Student: The target is a carrier domain-containing protein from a Myxococcales bacterium.

Target sequence: MNHTAEHIERLLLKEIADVCPELSASELRVDASLTADLGLDSLCLTSLFSMIKREIGAIELSSWFIRASNSGIDTIASLAEHLACAAQRRAA

Starting binder: SRRALFRKQFSATKRLLKKLFKEKRPSQIIDAFLLLFVFYKMAMKEAEGDEEEQEEIEEDFNKVFKKYAREVEKEVKDDDELVEEYRALIEQ

Computed backbone of the complex, before any changes:
Amino acid sequence: MNHTAEHIERLLLKEIADVCPELSASELRVDASLTADLGLDSLCLTSLFSMIKREIGAIELSSWFIRASNSGIDTIASLAEHLACAAQRRAA
Amino acid sequence: SRRALFRKQFSATKRLLKKLFKEKRPSQIIDAFLLLFVFYKMAMKEAEGDEEEQEEIEEDFNKVFKKYAREVEKEVKDDDELVEEYRALIEQ
Repeated sequence: MNHTAEHIERLLLKEIADVCPELSASELRVDASLTADLGLDSLCLTSLFSMIKREIGAIELSSWFIRASNSGIDTIASLAEHLACAAQRRAA
Repeated sequence: SRRALFRKQFSATKRLLKKLFKEKRPSQIIDAFLLLFVFYKMAMKEAEGDEEEQEEIEEDFNKVFKKYAREVEKEVKDDDELVEEYRALIEQ
């Protein structure tokens, strides 16, 4: 059970800070939209998704991300919840 | 502006996708293709009410989609999980 939403949230924060060092700690709010608020470019986002696939597994992201970004809820917190839920289903 | 941001990110994602095809990295190719679609949809949403701008964005996306969709399919065809991601994308 290493894939709680809280653990995944910390992984996402660490990776985003690593691939996007221009973001300050105060800008890295877990309720900020990855695309609209944090302004992550495609290079940062593909690196983040590669880390997810490497560390958590090949979890389907397309349907979630399309819906979440359209509604402005493509946040670190929401992504972490999605990944935790999907990882739990795989383990079961 | 957010409209200008998402159009710039769409263009940058096109360049990234071209580079990733040269490097033959299927997992990153599918992620970049997802981001192409996401930034297209976000640019279309920000251009709501501006029919001329929306037509430009849609024409640009349709050209890129026509150019790359089959090549993305070919690149991911041997990985069942990536094929599932591709299918989820094109159903959008």

Tutor: Every structure and change in binding here is predicted by a model, not measured.

Student: How does the binder mutant F6N/Q9N/D31A/Q92P fare?

Tutor: It is computed to be strongly unfavorable, with no reliable bound arrangement. In the baseline, our starting design, binder Asp31 lies against target Phe49 and forms a salt bridge with Lys53, which alanine cannot do. Binder Phe6 and Gln92 also rest on target Ala36 and Ile66, respectively, so no single replacement can be blamed.

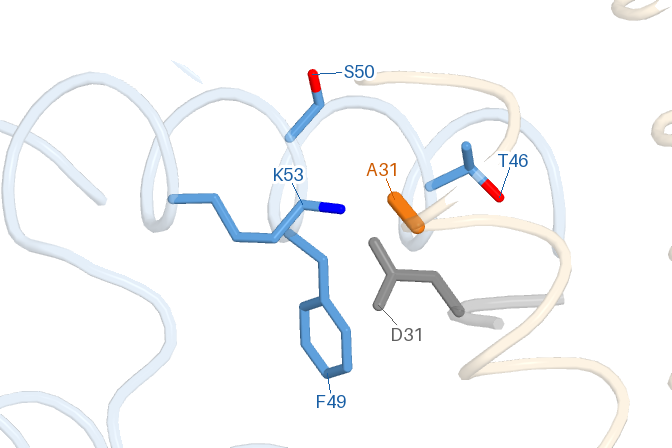
D31A near target Phe49 and Lys53, with the old side chain gray, the new one orange and target residues blue. In every panel, a dashed line is a polar contact in that particular model; the text counts only contacts that most of the models share.

Student: What about Q9R/L34M/L35E/V38L?

Tutor: This is also computed to be very unfavorable, and the model cannot place the binder with confidence. Leu34, Leu35 and Val38, on the binder's second helix, normally cover a hydrophobic target patch including Leu45, Phe49, Phe65 and Ile66. Burying a charged Glu35 there is plausibly costly, though the other replacements may contribute.

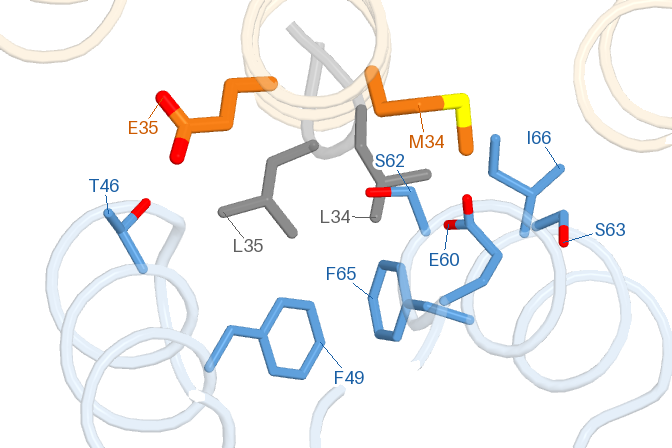
L34M and L35E beside target Phe49, Phe65 and Ile66.

Student: And L35Y alone?

Tutor: That is computed to be unfavorable. Tyr35 keeps leucine's contacts with target Ser42, Leu45, Phe49 and Phe65, and adds Thr46. Although some contacts form elsewhere, binder Ser27 loses its hydrogen bond to target Lys53, and binder Asp31 leaves target Phe49. The larger ring may push its neighbors out of position.

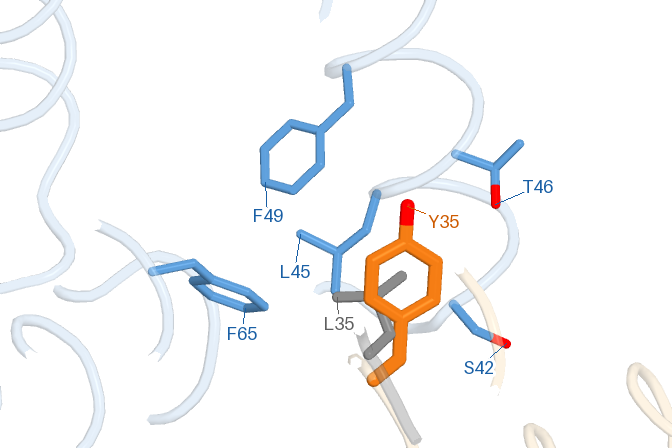
L35Y among target Ser42, Leu45, Thr46, Phe49 and Phe65.

Student: What happens with L5I/L16I, in the first helix?

Tutor: The pair is computed to be markedly unfavorable. Binder Ile16 meets target Ser42 and Leu43 just as leucine did, while position 5 loses only a glancing touch on target Thr35. The contacts don't explain so large a drop. Isoleucine branches close to the backbone and suits helices less well, which might matter.

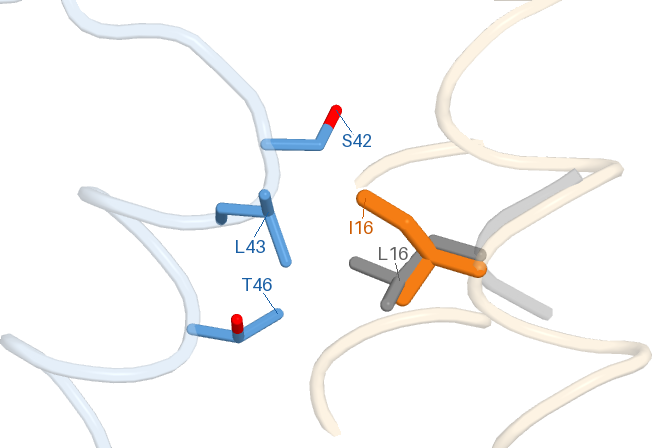
L16I beside target Ser42, Leu43 and Thr46.

Student: Does A32G make a difference?

Tutor: It is computed to be about neutral, so the baseline stays. Binder Ala32 only grazes target Thr46, and glycine has no lasting contact. Binder Phe39 gains target Leu45 while binder Leu16 loses target Leu43. The alanine's methyl group seems to contribute little.

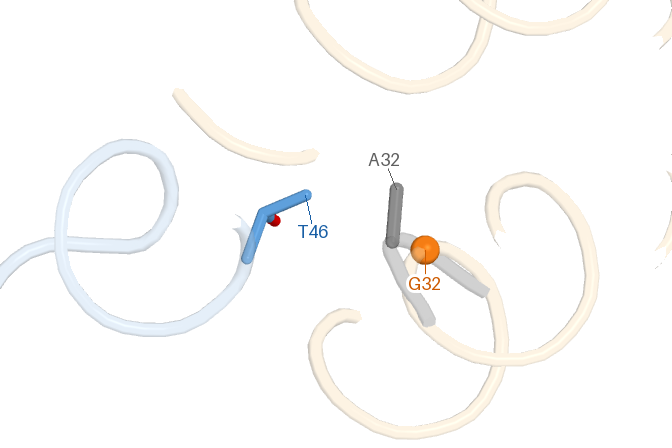
A32G near target Thr46.

Student: What does T13E do?

Tutor: This single replacement is computed to be highly unfavorable, leaving no dependable complex. Binder Thr13 sits against target Ser42 and hydrogen-bonds to it. Glutamate is longer and charged, and probably cannot fit a site that accommodates a small, neutral side chain.

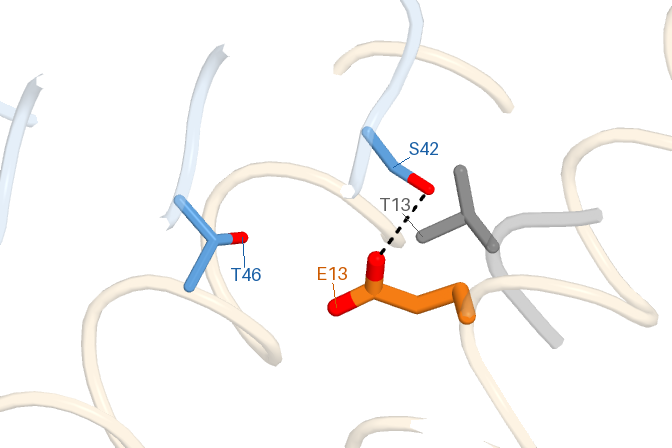
T13E near target Ser42 and Thr46.

Student: How about V38A/E85D?

Tutor: Shortening both is computed to be unfavorable by a wide margin. Binder Val38 touches target Phe65 and Ile66, but alanine reaches only Phe65. In the binder's fourth helix, Asp85 lacks glutamate's salt bridge to target Lys53 and merely brushes Glu60, Ser62 and Ser63. Binder Ser27 loses its bond to that lysine too. Either replacement could be responsible.

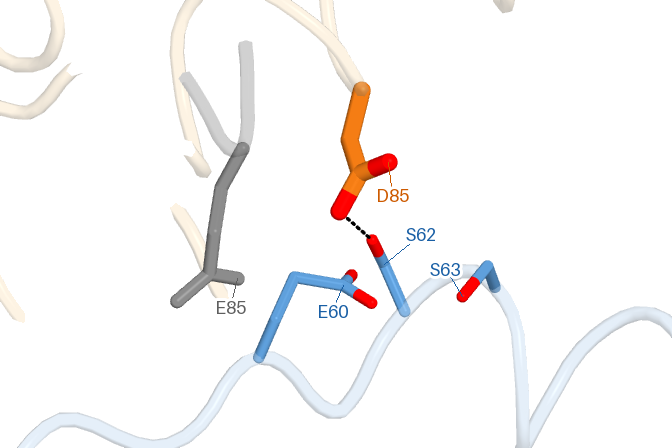
E85D near target Glu60, Ser62 and Ser63, with the old binder laid onto the new pose.

Student: What if L35Y is combined with F39V?

Tutor: The combination is computed to be severely unfavorable, with no trustworthy docking. Binder Phe39 normally rests on target Thr35, and with Tyr35 alone it also reached target Leu45. Since that mutant still docked, shrinking Phe39 probably removes support, at least when tyrosine is present.

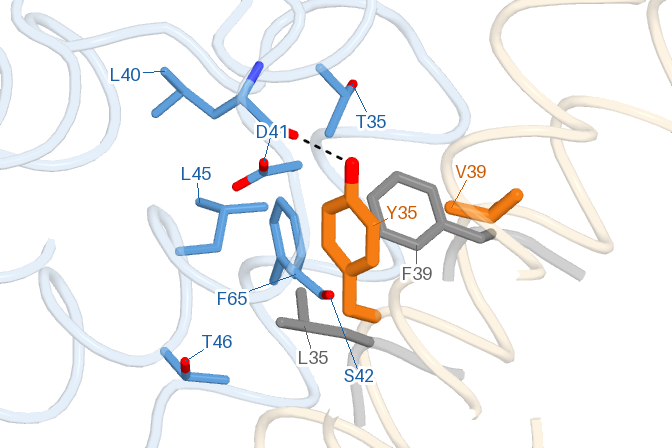
L35Y and F39V near target Thr35, Leu45 and Phe65.

Student: Where does F6N/A12V/E81D/Q92K come out?

Tutor: It is computed to be strongly unfavorable. Binder Asn6 loses phenylalanine's contact with target Ala36, and position 12 stays off the target. Binder Asp81 trades target Ala58 for a salt bridge with Arg90, while binder Lys92 keeps target Ile66 and adds Ser63. New contacts evidently don't guarantee a better design, and the cost cannot be assigned to one replacement.

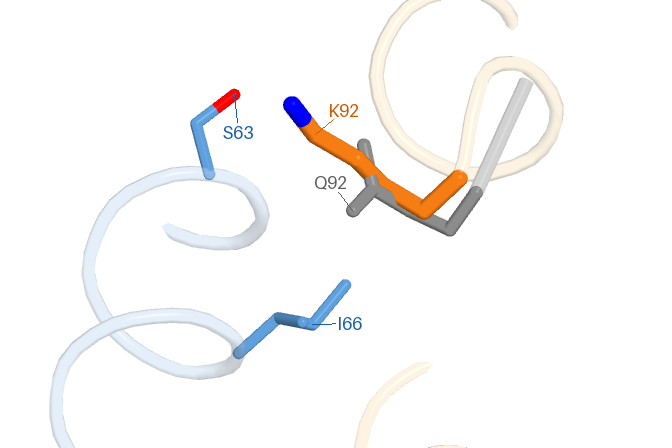
Q92K beside target Ser63 and Ile66.

Student: And L16E/D31N?

Tutor: That mutant is computed to be very unfavorable as well. Binder Glu16 hardly reaches target Leu43, where leucine nestled against both it and Ser42. Binder Asn31 stays on target Phe49 and adds Thr46, but its salt bridge to Lys53 becomes a neutral hydrogen bond. Binder Thr13 and Ser27 also lose their hydrogen bonds. Poorer hydrophobic packing and the lost charge pair may both count.

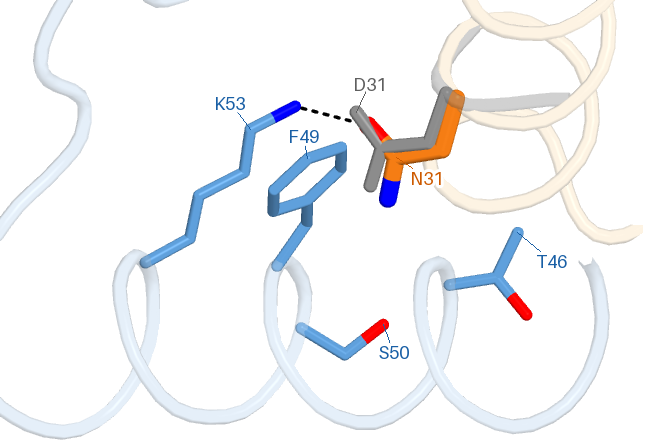
D31N beside target Thr46, Phe49 and Lys53.

Student: What comes of L16R/A32I/E85L/L89A?

Tutor: Together they are computed to be unfavorable. Binder Arg16 retains target Ser42 and Leu43, and binder Ile32 settles against target Thr46. Binder Leu85 gives up the salt bridge to target Lys53 to lie on Ser62, Ser63 and Ile66, while binder Ala89 loses target Ser62. The hydrogen bonds from binder Thr13 and Ser27 disappear too, and the added packing apparently doesn't compensate.

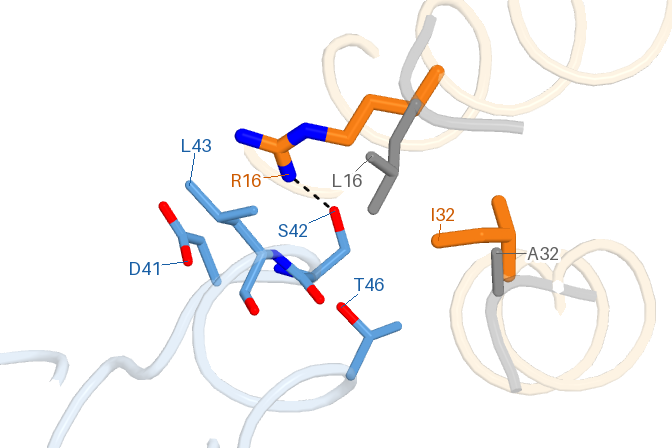
L16R and A32I near target Ser42, Leu43 and Thr46.

Student: How does R2I/L82F do?

Tutor: It is computed to be sharply unfavorable, and no convincing complex emerges. Binder Arg2 only skims target Ala36, as binder Leu82 does target Lys53, so these contacts explain little. A bulky Phe82 might crowd the interface or the binder's own helices, but that is conjecture.

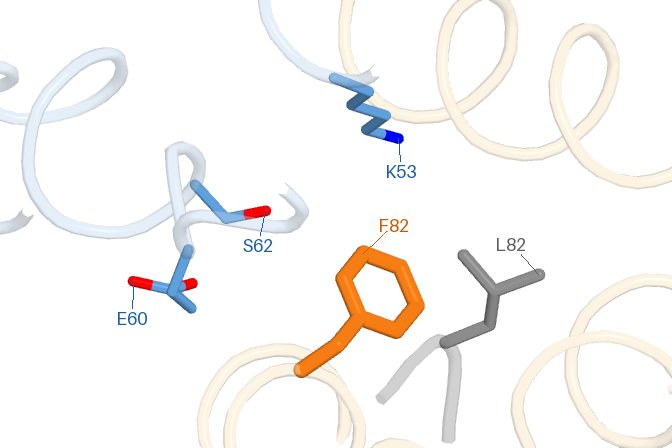
L82F near target Lys53, Glu60 and Ser62, with the mutant laid onto the earlier design's pose.

Student: What about F33Q/V38D?

Tutor: The result is computed to be heavily unfavorable, with the binder's placement uncertain. Aspartate puts a charge where binder Val38 met hydrophobic target Phe65 and Ile66, a likely mismatch. Binder Phe33 has no consistent target contact, though replacing it could affect the fold.

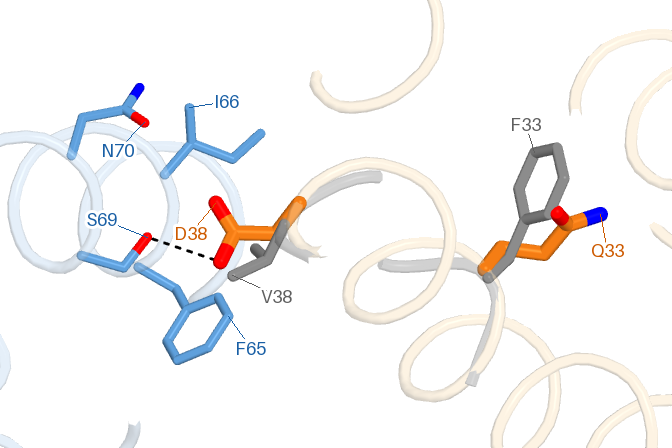
V38D and F33Q, shown with target Phe65, Ile66, Ser69 and Asn70.

Student: And E81D by itself?

Tutor: It is computed to be favorable and becomes the baseline. Binder Asp81 keeps glutamate's contact with target Ala58 and gains a salt bridge to Arg90, while binder Ser27 adds a backbone hydrogen bond with target Lys53. These gains seem to outweigh binder Glu85 leaving target Lys53 for the like-charged Glu60. So the earlier mutant containing E81D probably suffered from its other replacements.

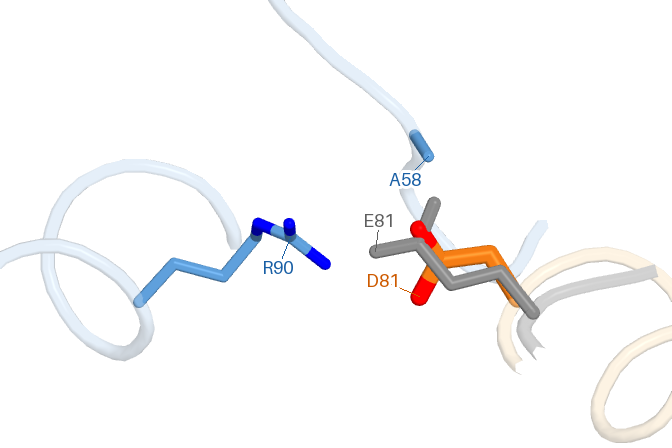
E81D beside target Ala58 and Arg90.

Student: On that baseline, what does R25K/M42L do?

Tutor: The pair is computed to be favorable, and both are carried forward. Binder Leu42 keeps methionine's contact with target Thr35 and adds Ser69. Binder Phe6 and Phe39 gain target Thr35 and Leu45, respectively, and binder Arg2 pairs with target Asp37. Position 25, in a binder loop, stays clear of the target. A snugger fit from leucine is plausible, but its effect isn't isolated.

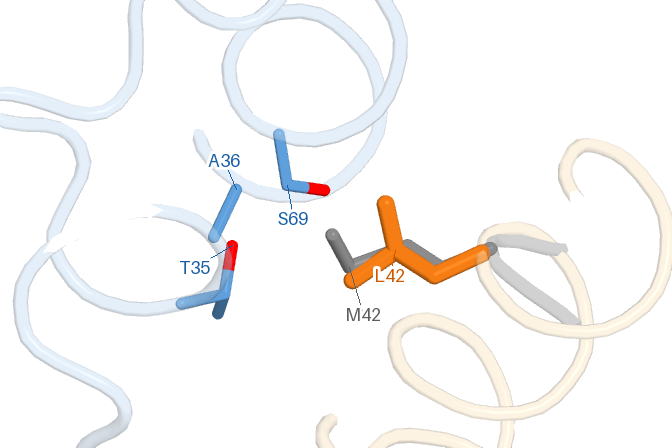
M42L near target Thr35, Ala36 and Ser69.

Student: What about adding R3A/L5R/K74E/E91S?

Tutor: This set is computed to be favorable and is kept. Where binder Leu5 just grazed target Thr35, Arg5 lies against target Ala36 and hydrogen-bonds to its backbone. Meanwhile, binder Phe6 loses both of those target residues, and binder Arg2 loses its salt bridge. Arginine's long reach may help, but the other replacements, though off the interface, could matter through charge or helix stability.

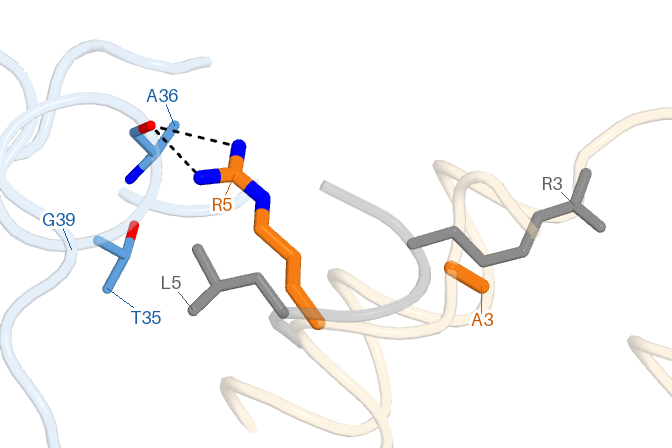
L5R and R3A near target Thr35, Ala36 and Gly39.

Student: Which design is best overall?

Tutor: The one carrying R3A/L5R/R25K/M42L/K74E/E81D/E91S. It is predicted to bind far better than the start, with a confidently modelled interface.

Final binder: SRAARFRKQFSATKRLLKKLFKEKKPSQIIDAFLLLFVFYKLAMKEAEGDEEEQEEIEEDFNKVFKKYAREVEEEVKDDDDLVEEYRALISQ

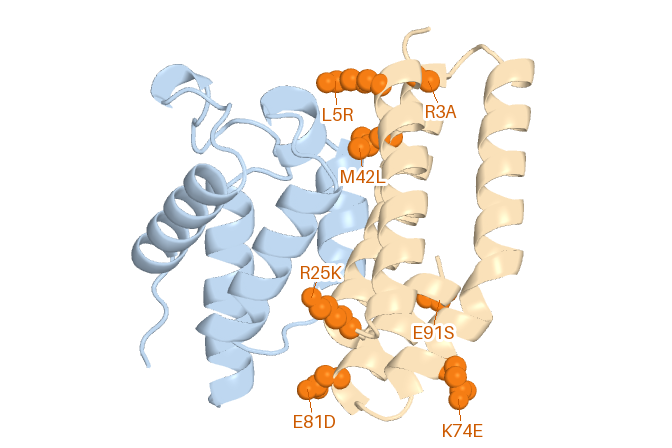
The whole final complex, with the target pale blue, the binder pale orange and side chains that differ from the start as orange spheres.

Student: So what does this target want from a binder?

Tutor: The predictions favor a hydrophobic center, with binder Leu34, Leu35, Phe37 and Val38 covering target Leu45, Phe49, Phe65 and Ile66. Beside it, they favor small, neutral Thr13 against target Ser42, with binder Leu16 reaching target Leu43.

Polar partners surround this center. Binder Asp31 and Ser27 engage target Lys53, and binder Lys45 bonds to the backbone of target Asn70. Binder position 81, by target Ala58, does better with aspartate than glutamate, although its bridge to target Arg90 isn't seen in the final complex. Binder Leu42 and Arg5 appear to suit target Thr35 and Ala36, though each arrived with other replacements.

The predictions argue against glutamate at binder position 13 and tyrosine at 35. Less certainly, since the evidence comes from combined replacements, they discourage acidic side chains at 16, 35 or 38, smaller ones at 38 or 39, and removing the charge at 31.